Client: How does a small helical binder grip a surface where greasy side chains lie among exposed backbone groups? My target is a VapC family toxin of a type II toxin-antitoxin system, from Bacteroidota.

Target: MNGIDLQAFCDTNIAIYLLSGDEHLAELLQGMDTKLSFITELELLSKPNITPGETVKTKAFINQCTVVDISPAIKKKVIEIRLKMKIKLPDAIIAASAITLGLPIITADKQFEKIPGLSAIIVNR

Starting binder: MEEILRAIEELLRRMSMEEKRRFARDFLVEFAQYIDERAEEADEETKEELRRFRQALQAVVLKAIAEQVSRRQ

Consultant: It has to cover hydrocarbon without stranding polar groups that give up water. All structures and binding effects here are computed estimates that await experimental testing.

Client: Binder R21 hydrogen-bonds to the backbone of target E27 and Q30, Q58 meets target L6 and the Q7 backbone, and K63 lies against target I121. Do R21Y, Q58I and K63F weaken the interaction?

Consultant: Yes, greatly, by prediction. No reliable bound arrangement emerges. Lost backbone hydrogen bonds may be responsible, but the three substitutions cannot be separated.

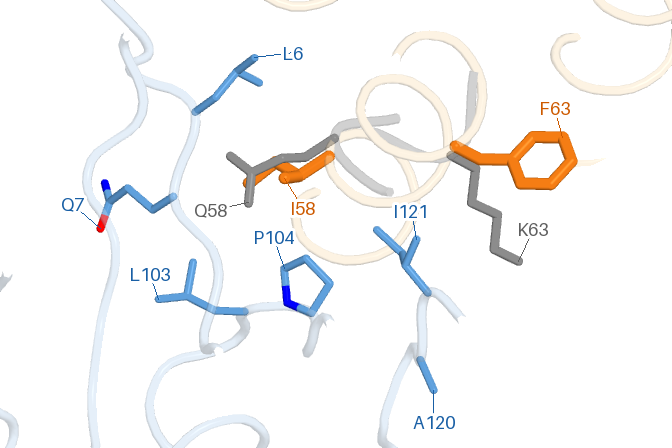
Q58I and K63F near target L6, Q7 and I121, with old side chains gray, new ones orange and target residues blue, as in all close-ups. Only one of the repeated predictions is pictured each time, with dashes for its possible hydrogen bonds; the text counts only contacts that most of the models share.

Client: Binder L28 touches target L6, while V69 covers target H24, E27 and L28. Could L28F with V69A boost binding?

Consultant: No, predicted binding falls, and the binder's placement becomes uncertain. The ring may crowd its site while alanine leaves a gap.

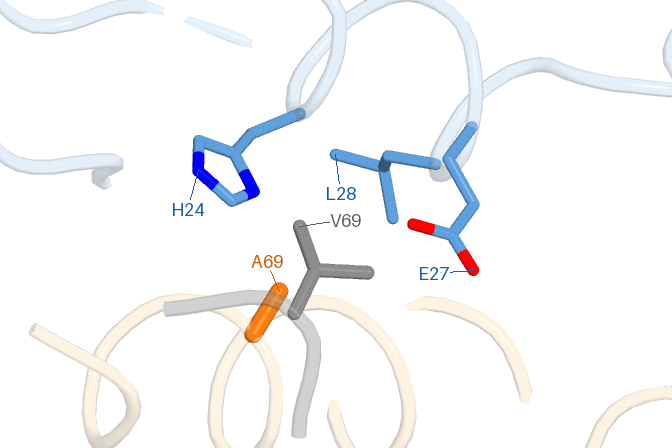
V69A beside target H24, E27 and L28.

Client: Binder A24 contacts target L6, and A59 grazes target S119 and I121. After A24S and A59T, is binding tighter or looser?

Consultant: Apparently neither in the predictions. S24 keeps the L6 contact, T59 settles against S119, and binder V61 gains target L6. Small hydroxyl groups seem tolerated, but the starting binder remains the working design.

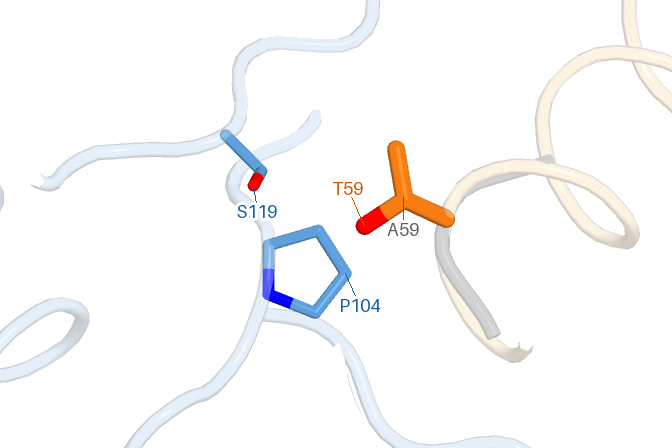
A59T near target P104 and S119.

Client: Comment on D43S, Q58N and S70N. Of these binder residues, only Q58 has steady contacts, with target L6 and Q7.

Consultant: They favor predicted binding, and this mutant becomes the working design. N58 keeps both contacts, S43 makes none, and N70 hydrogen-bonds to the backbone of target I122 and N124. Asparagine's amide reaches farther than serine's hydroxyl, a plausible but unisolated source of the gain.

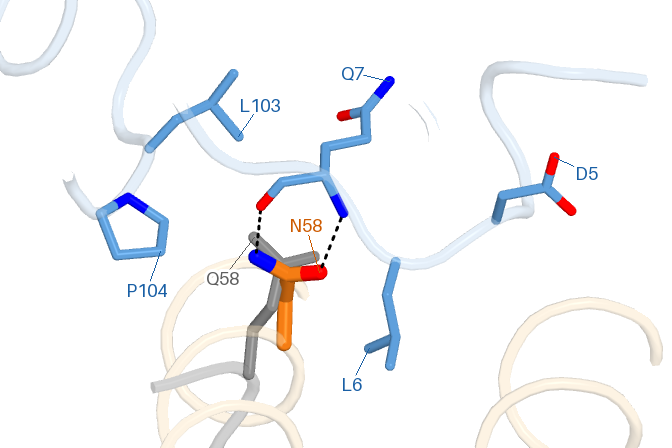
Q58N near target L6 and Q7.

Client: Binder L28 now touches target I4 and L6, Q55 meets target G102 and the L101 backbone, and A59 skims target P104, S119 and I121. Do L28S, Q55E and A59I weaken the interaction?

Consultant: No, predicted binding is essentially unaffected. S28 trades L6 for a hydrogen bond to the I4 backbone, E55 loses the L101 bond, and I59 rests on P104 and S119. Gains and losses may cancel; none is kept.

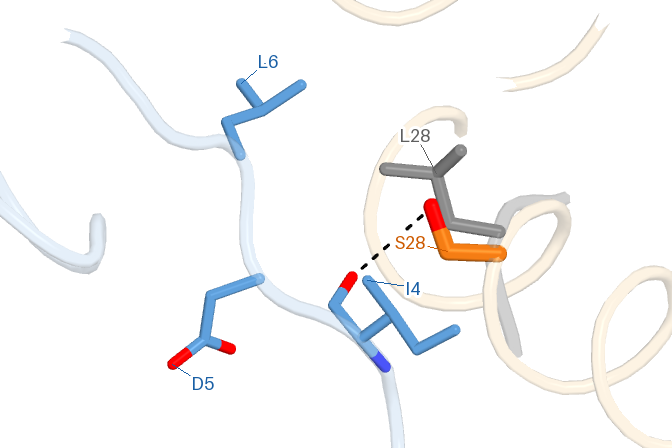
L28S beside target I4, D5 and L6.

Client: Could R21Q with V69K strengthen binding? Binder R21 bonds to the backbone of target E27 and Q30, and V69 covers target H24 and L28.

Consultant: No, predicted binding drops sharply, with no dependable docking. Glutamine may fall short of the backbone, or lysine may put charge against a nonpolar patch.

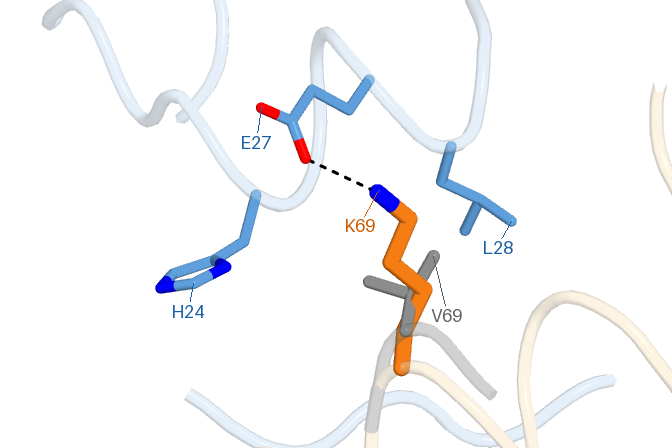
V69K near target H24, E27 and L28.

Client: Binder V29 touches target I4, and R54 has no lasting partner. After V29N and R54F, is binding stronger or weaker?

Consultant: It looks unchanged in the model, so neither is adopted. N29 contacts target G3 and I4 and bonds to the I4 backbone, while F54 stays unengaged. The new bond may only repay the cost of stripping water from the amide.

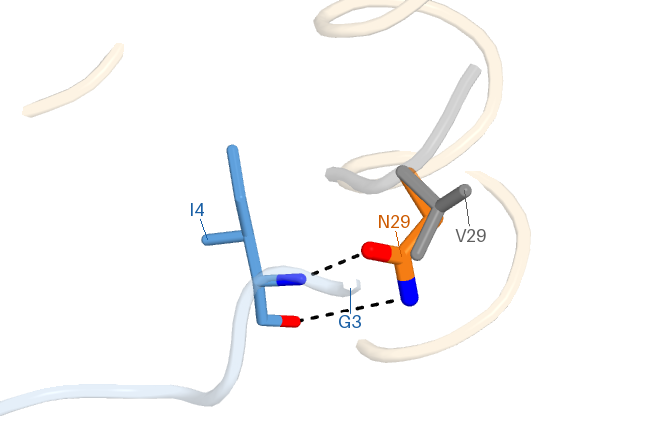
V29N beside target G3 and I4.

Client: Comment on A66M, where the binder's alanine sits against target L28.

Consultant: It strongly disfavors predicted binding, leaving no trustworthy complex. This lone substitution suggests that the helix lies too close to the target here to fit a long side chain.

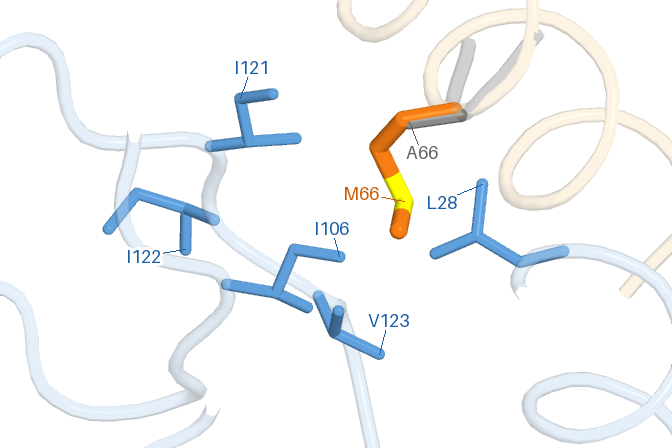
A66M among target L28, I106, I121 and V123.

Client: Binder A32 touches target I4. Does A32V weaken the interaction?

Consultant: No, the estimate holds level. V32 makes no steady contact, so this touch seems dispensable. The working design stands.

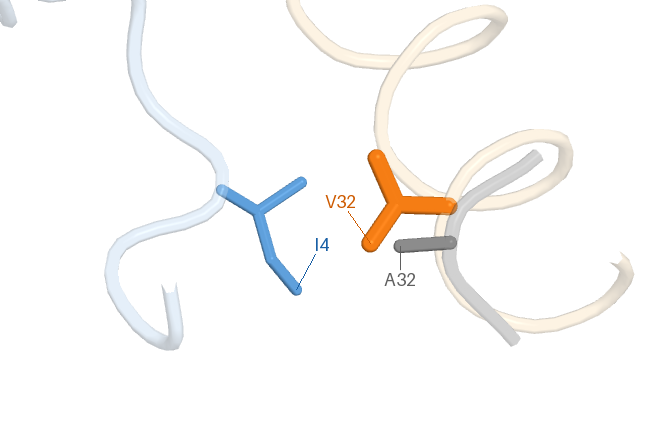
A32V near target I4.

Client: Could R54F, I65M and R71A boost affinity? Binder I65 rests on target L28, and neither arginine holds the target.

Consultant: Yes, predicted binding improves, and all three carry forward. M65 still meets L28, while F54 and A71 find no steady partner. Flexible methionine may fit the leucine better, but the contacts do not explain the gain.

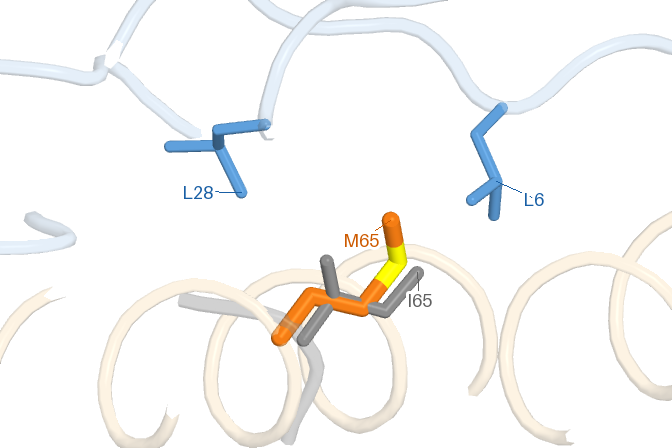
I65M near target L6 and L28.

Client: Binder L62 touches target L6, M32 and I121. N70 meets target V123 and bonds to the I122 and N124 backbone. After L62F and N70H, is the grip tighter or looser?

Consultant: Far looser, the predictions suggest, with no credible binding geometry. Phenylalanine may overfill the hydrophobic patch, and histidine may fail to reproduce the amide's hydrogen bonds.

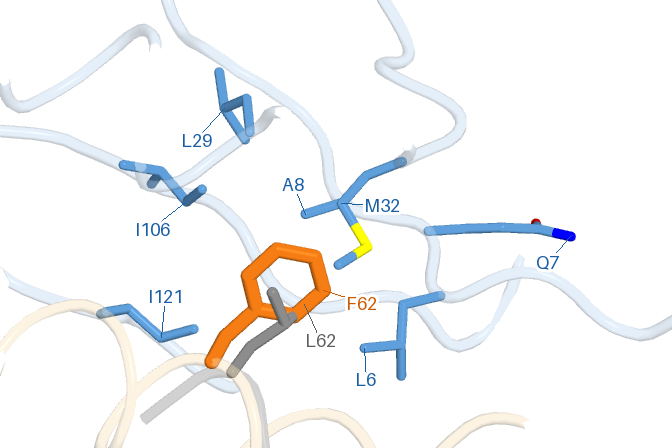
L62F among target L6, M32, I106 and I121.

Client: Comment on A24G with V29N. Binder A24 contacts target L6, and V29 now only brushes target I4.

Consultant: The pair favors predicted binding and joins the working design. N29 bonds to the I4 backbone and G24 hardly reaches L6, while binder N58 loses target L6 and binder L62 loses target I121. V29N brought no gain in its earlier mutant, so glycine or the changed surroundings may matter.

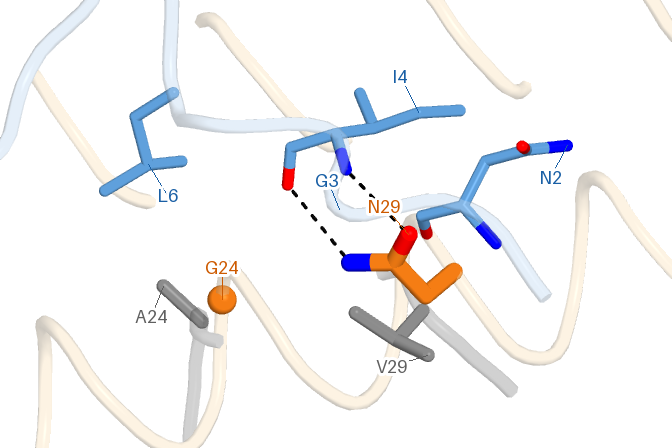
V29N and A24G near target G3, I4 and L6.

Client: Binder R25 forms a salt bridge with target D5, and A56 has no steady contact. Do R25K and A56G weaken the interaction?

Consultant: No, modelled binding is much the same. K25 preserves the bridge and G56 stays uninvolved, so either positive side chain seems to serve. Neither substitution is retained.

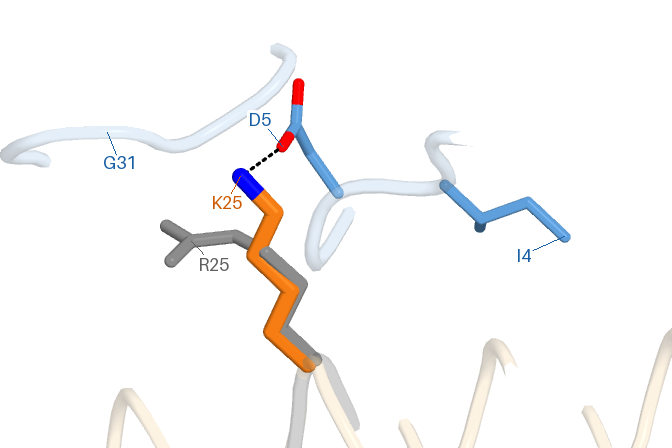
R25K near target I4 and D5.

Client: Binder L62 now touches target L6 and M32. Could L62I boost binding?

Consultant: Yes, it is predicted to, and it enters the working design. I62 keeps both contacts and adds target I106 and I121. The isomers differ only in branching, so the gain likely comes from shape.

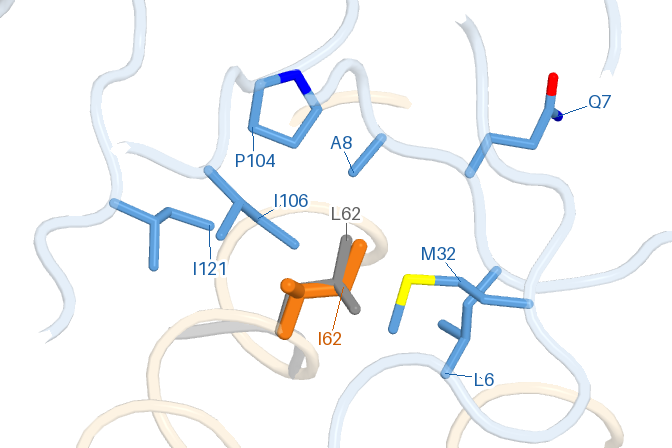
L62I among target L6, M32, I106 and I121.

Client: Binder D36 has no regular target contact. After D36R, is binding stronger or weaker?

Consultant: Neither, by the estimates. R36 is also out of reach, which probably makes the charge reversal harmless. It is not kept.

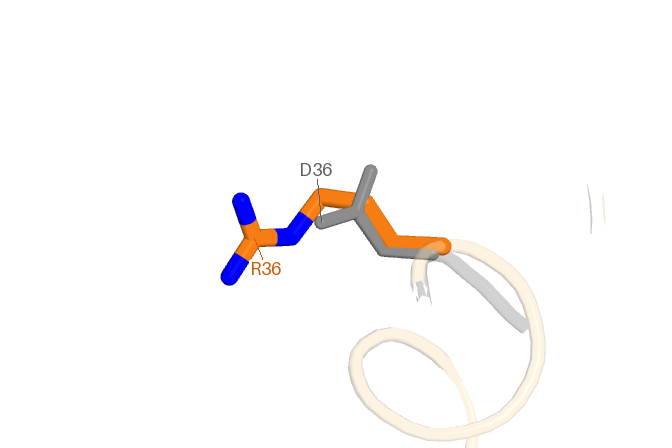
D36R, with no target residue close enough to draw.

Client: Comment on R25K, R51E and Q68K. Binder R25 now only grazes target I4 and D5, and the others have no stable partners.

Consultant: They heavily disfavor predicted binding. K25 bridges to D5, E51 and K68 stay unengaged, and binder F54 loses a contact it had acquired with target I4. Those shifts hardly explain so large a drop.

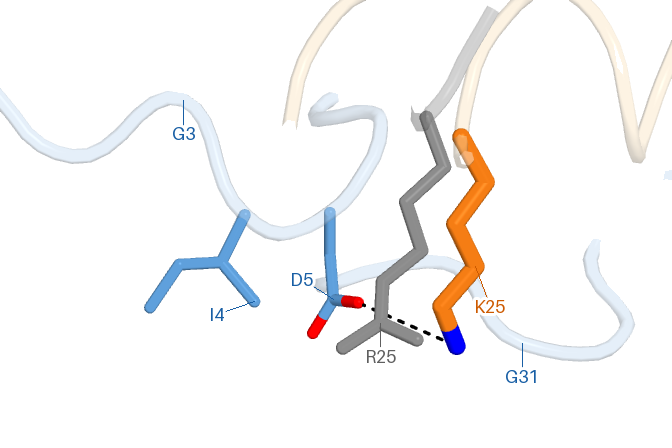
R25K near target I4 and D5.

Client: Binder M17 touches target E27, V69 covers target H24 and L28, and V60 is unengaged. Do M17L, V60T and V69I weaken the interaction?

Consultant: No, computed binding barely moves. L17 keeps E27, T60 stays free, and I69 adds E27 to valine's contacts. Similar nonpolar side chains seem interchangeable here, and the working design stays.

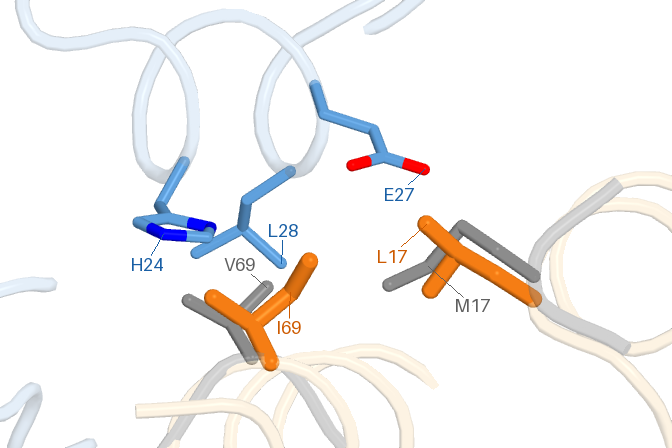
V69I and M17L near target H24, E27 and L28.

Client: Could L28F alone boost binding? The binder's leucine lies against target L6.

Consultant: No, predicted binding declines. F28 still meets L6, but binder N29 loses its packing against target I4. Serine was tolerated here in an earlier mutant, so bulk is the likely problem.

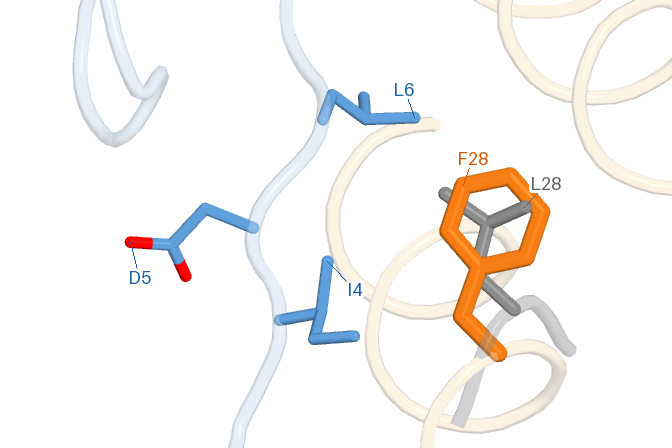
L28F beside target I4, D5 and L6.

Client: Binder M17 contacts target E27, R25 skims target I4 and D5, and R51 has no partner. After M17L, R25K and R51E, is binding tighter or looser?

Consultant: Apparently neither in the model, so none is kept. L17 holds E27, K25 bridges to D5, and E51 remains free. Binder R21 gains a bond to the target L28 backbone, while binder N29 loses target G3. Since R25K and R51E are tolerated here, Q68K becomes the suspect in the earlier drop, though it is never tested alone.

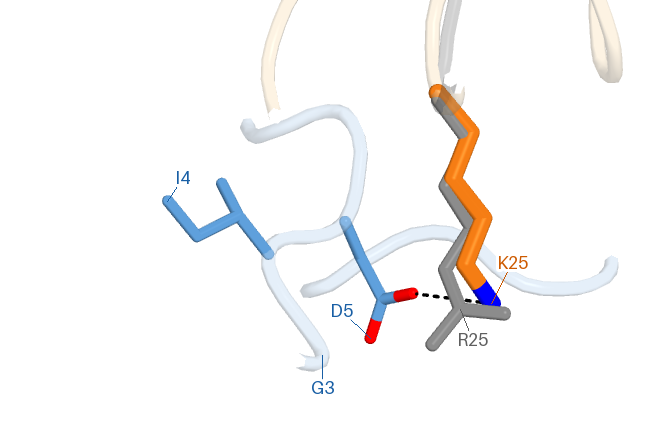
R25K near target G3, I4 and D5.

Client: Which design is best overall?

Consultant: The one carrying A24G, V29N, D43S, R54F, Q58N, L62I, I65M, S70N and R71A. Its interface is confidently modelled, and its predicted binding far exceeds the starting binder's.

Final binder: MEEILRAIEELLRRMSMEEKRRFGRDFLNEFAQYIDERAEEASEETKEELRRFFQALNAVVIKAMAEQVNARQ

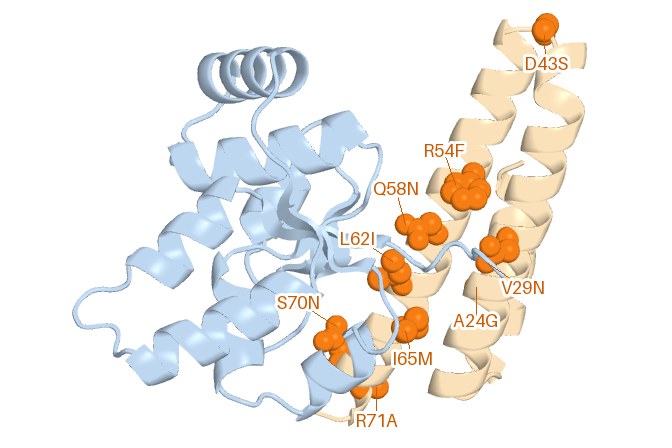
The final complex, with the target pale blue, the binder pale orange and side chains that differ from the start as orange spheres.

Client: So what does this target want?

Consultant: The predictions favor a closely fitted nonpolar center. That means isoleucine at binder 62 against target L6, M32, I106 and I121, and methionine at 65, alanine at 66 and valine or isoleucine at 69 around target L28. Binder L28 and V61 cover target L6.

Around that center they favor side chains that hydrogen-bond to target backbone: binder R21 to E27, N29 to I4, N58 to Q7, and N70 to I122 and N124. Their individual contributions remain uncertain.

They disfavor extra bulk at binder 66 and phenylalanine at 28. Evidence from combined substitutions also argues against phenylalanine at 62, lysine at 68 or 69, and replacing R21 or N70.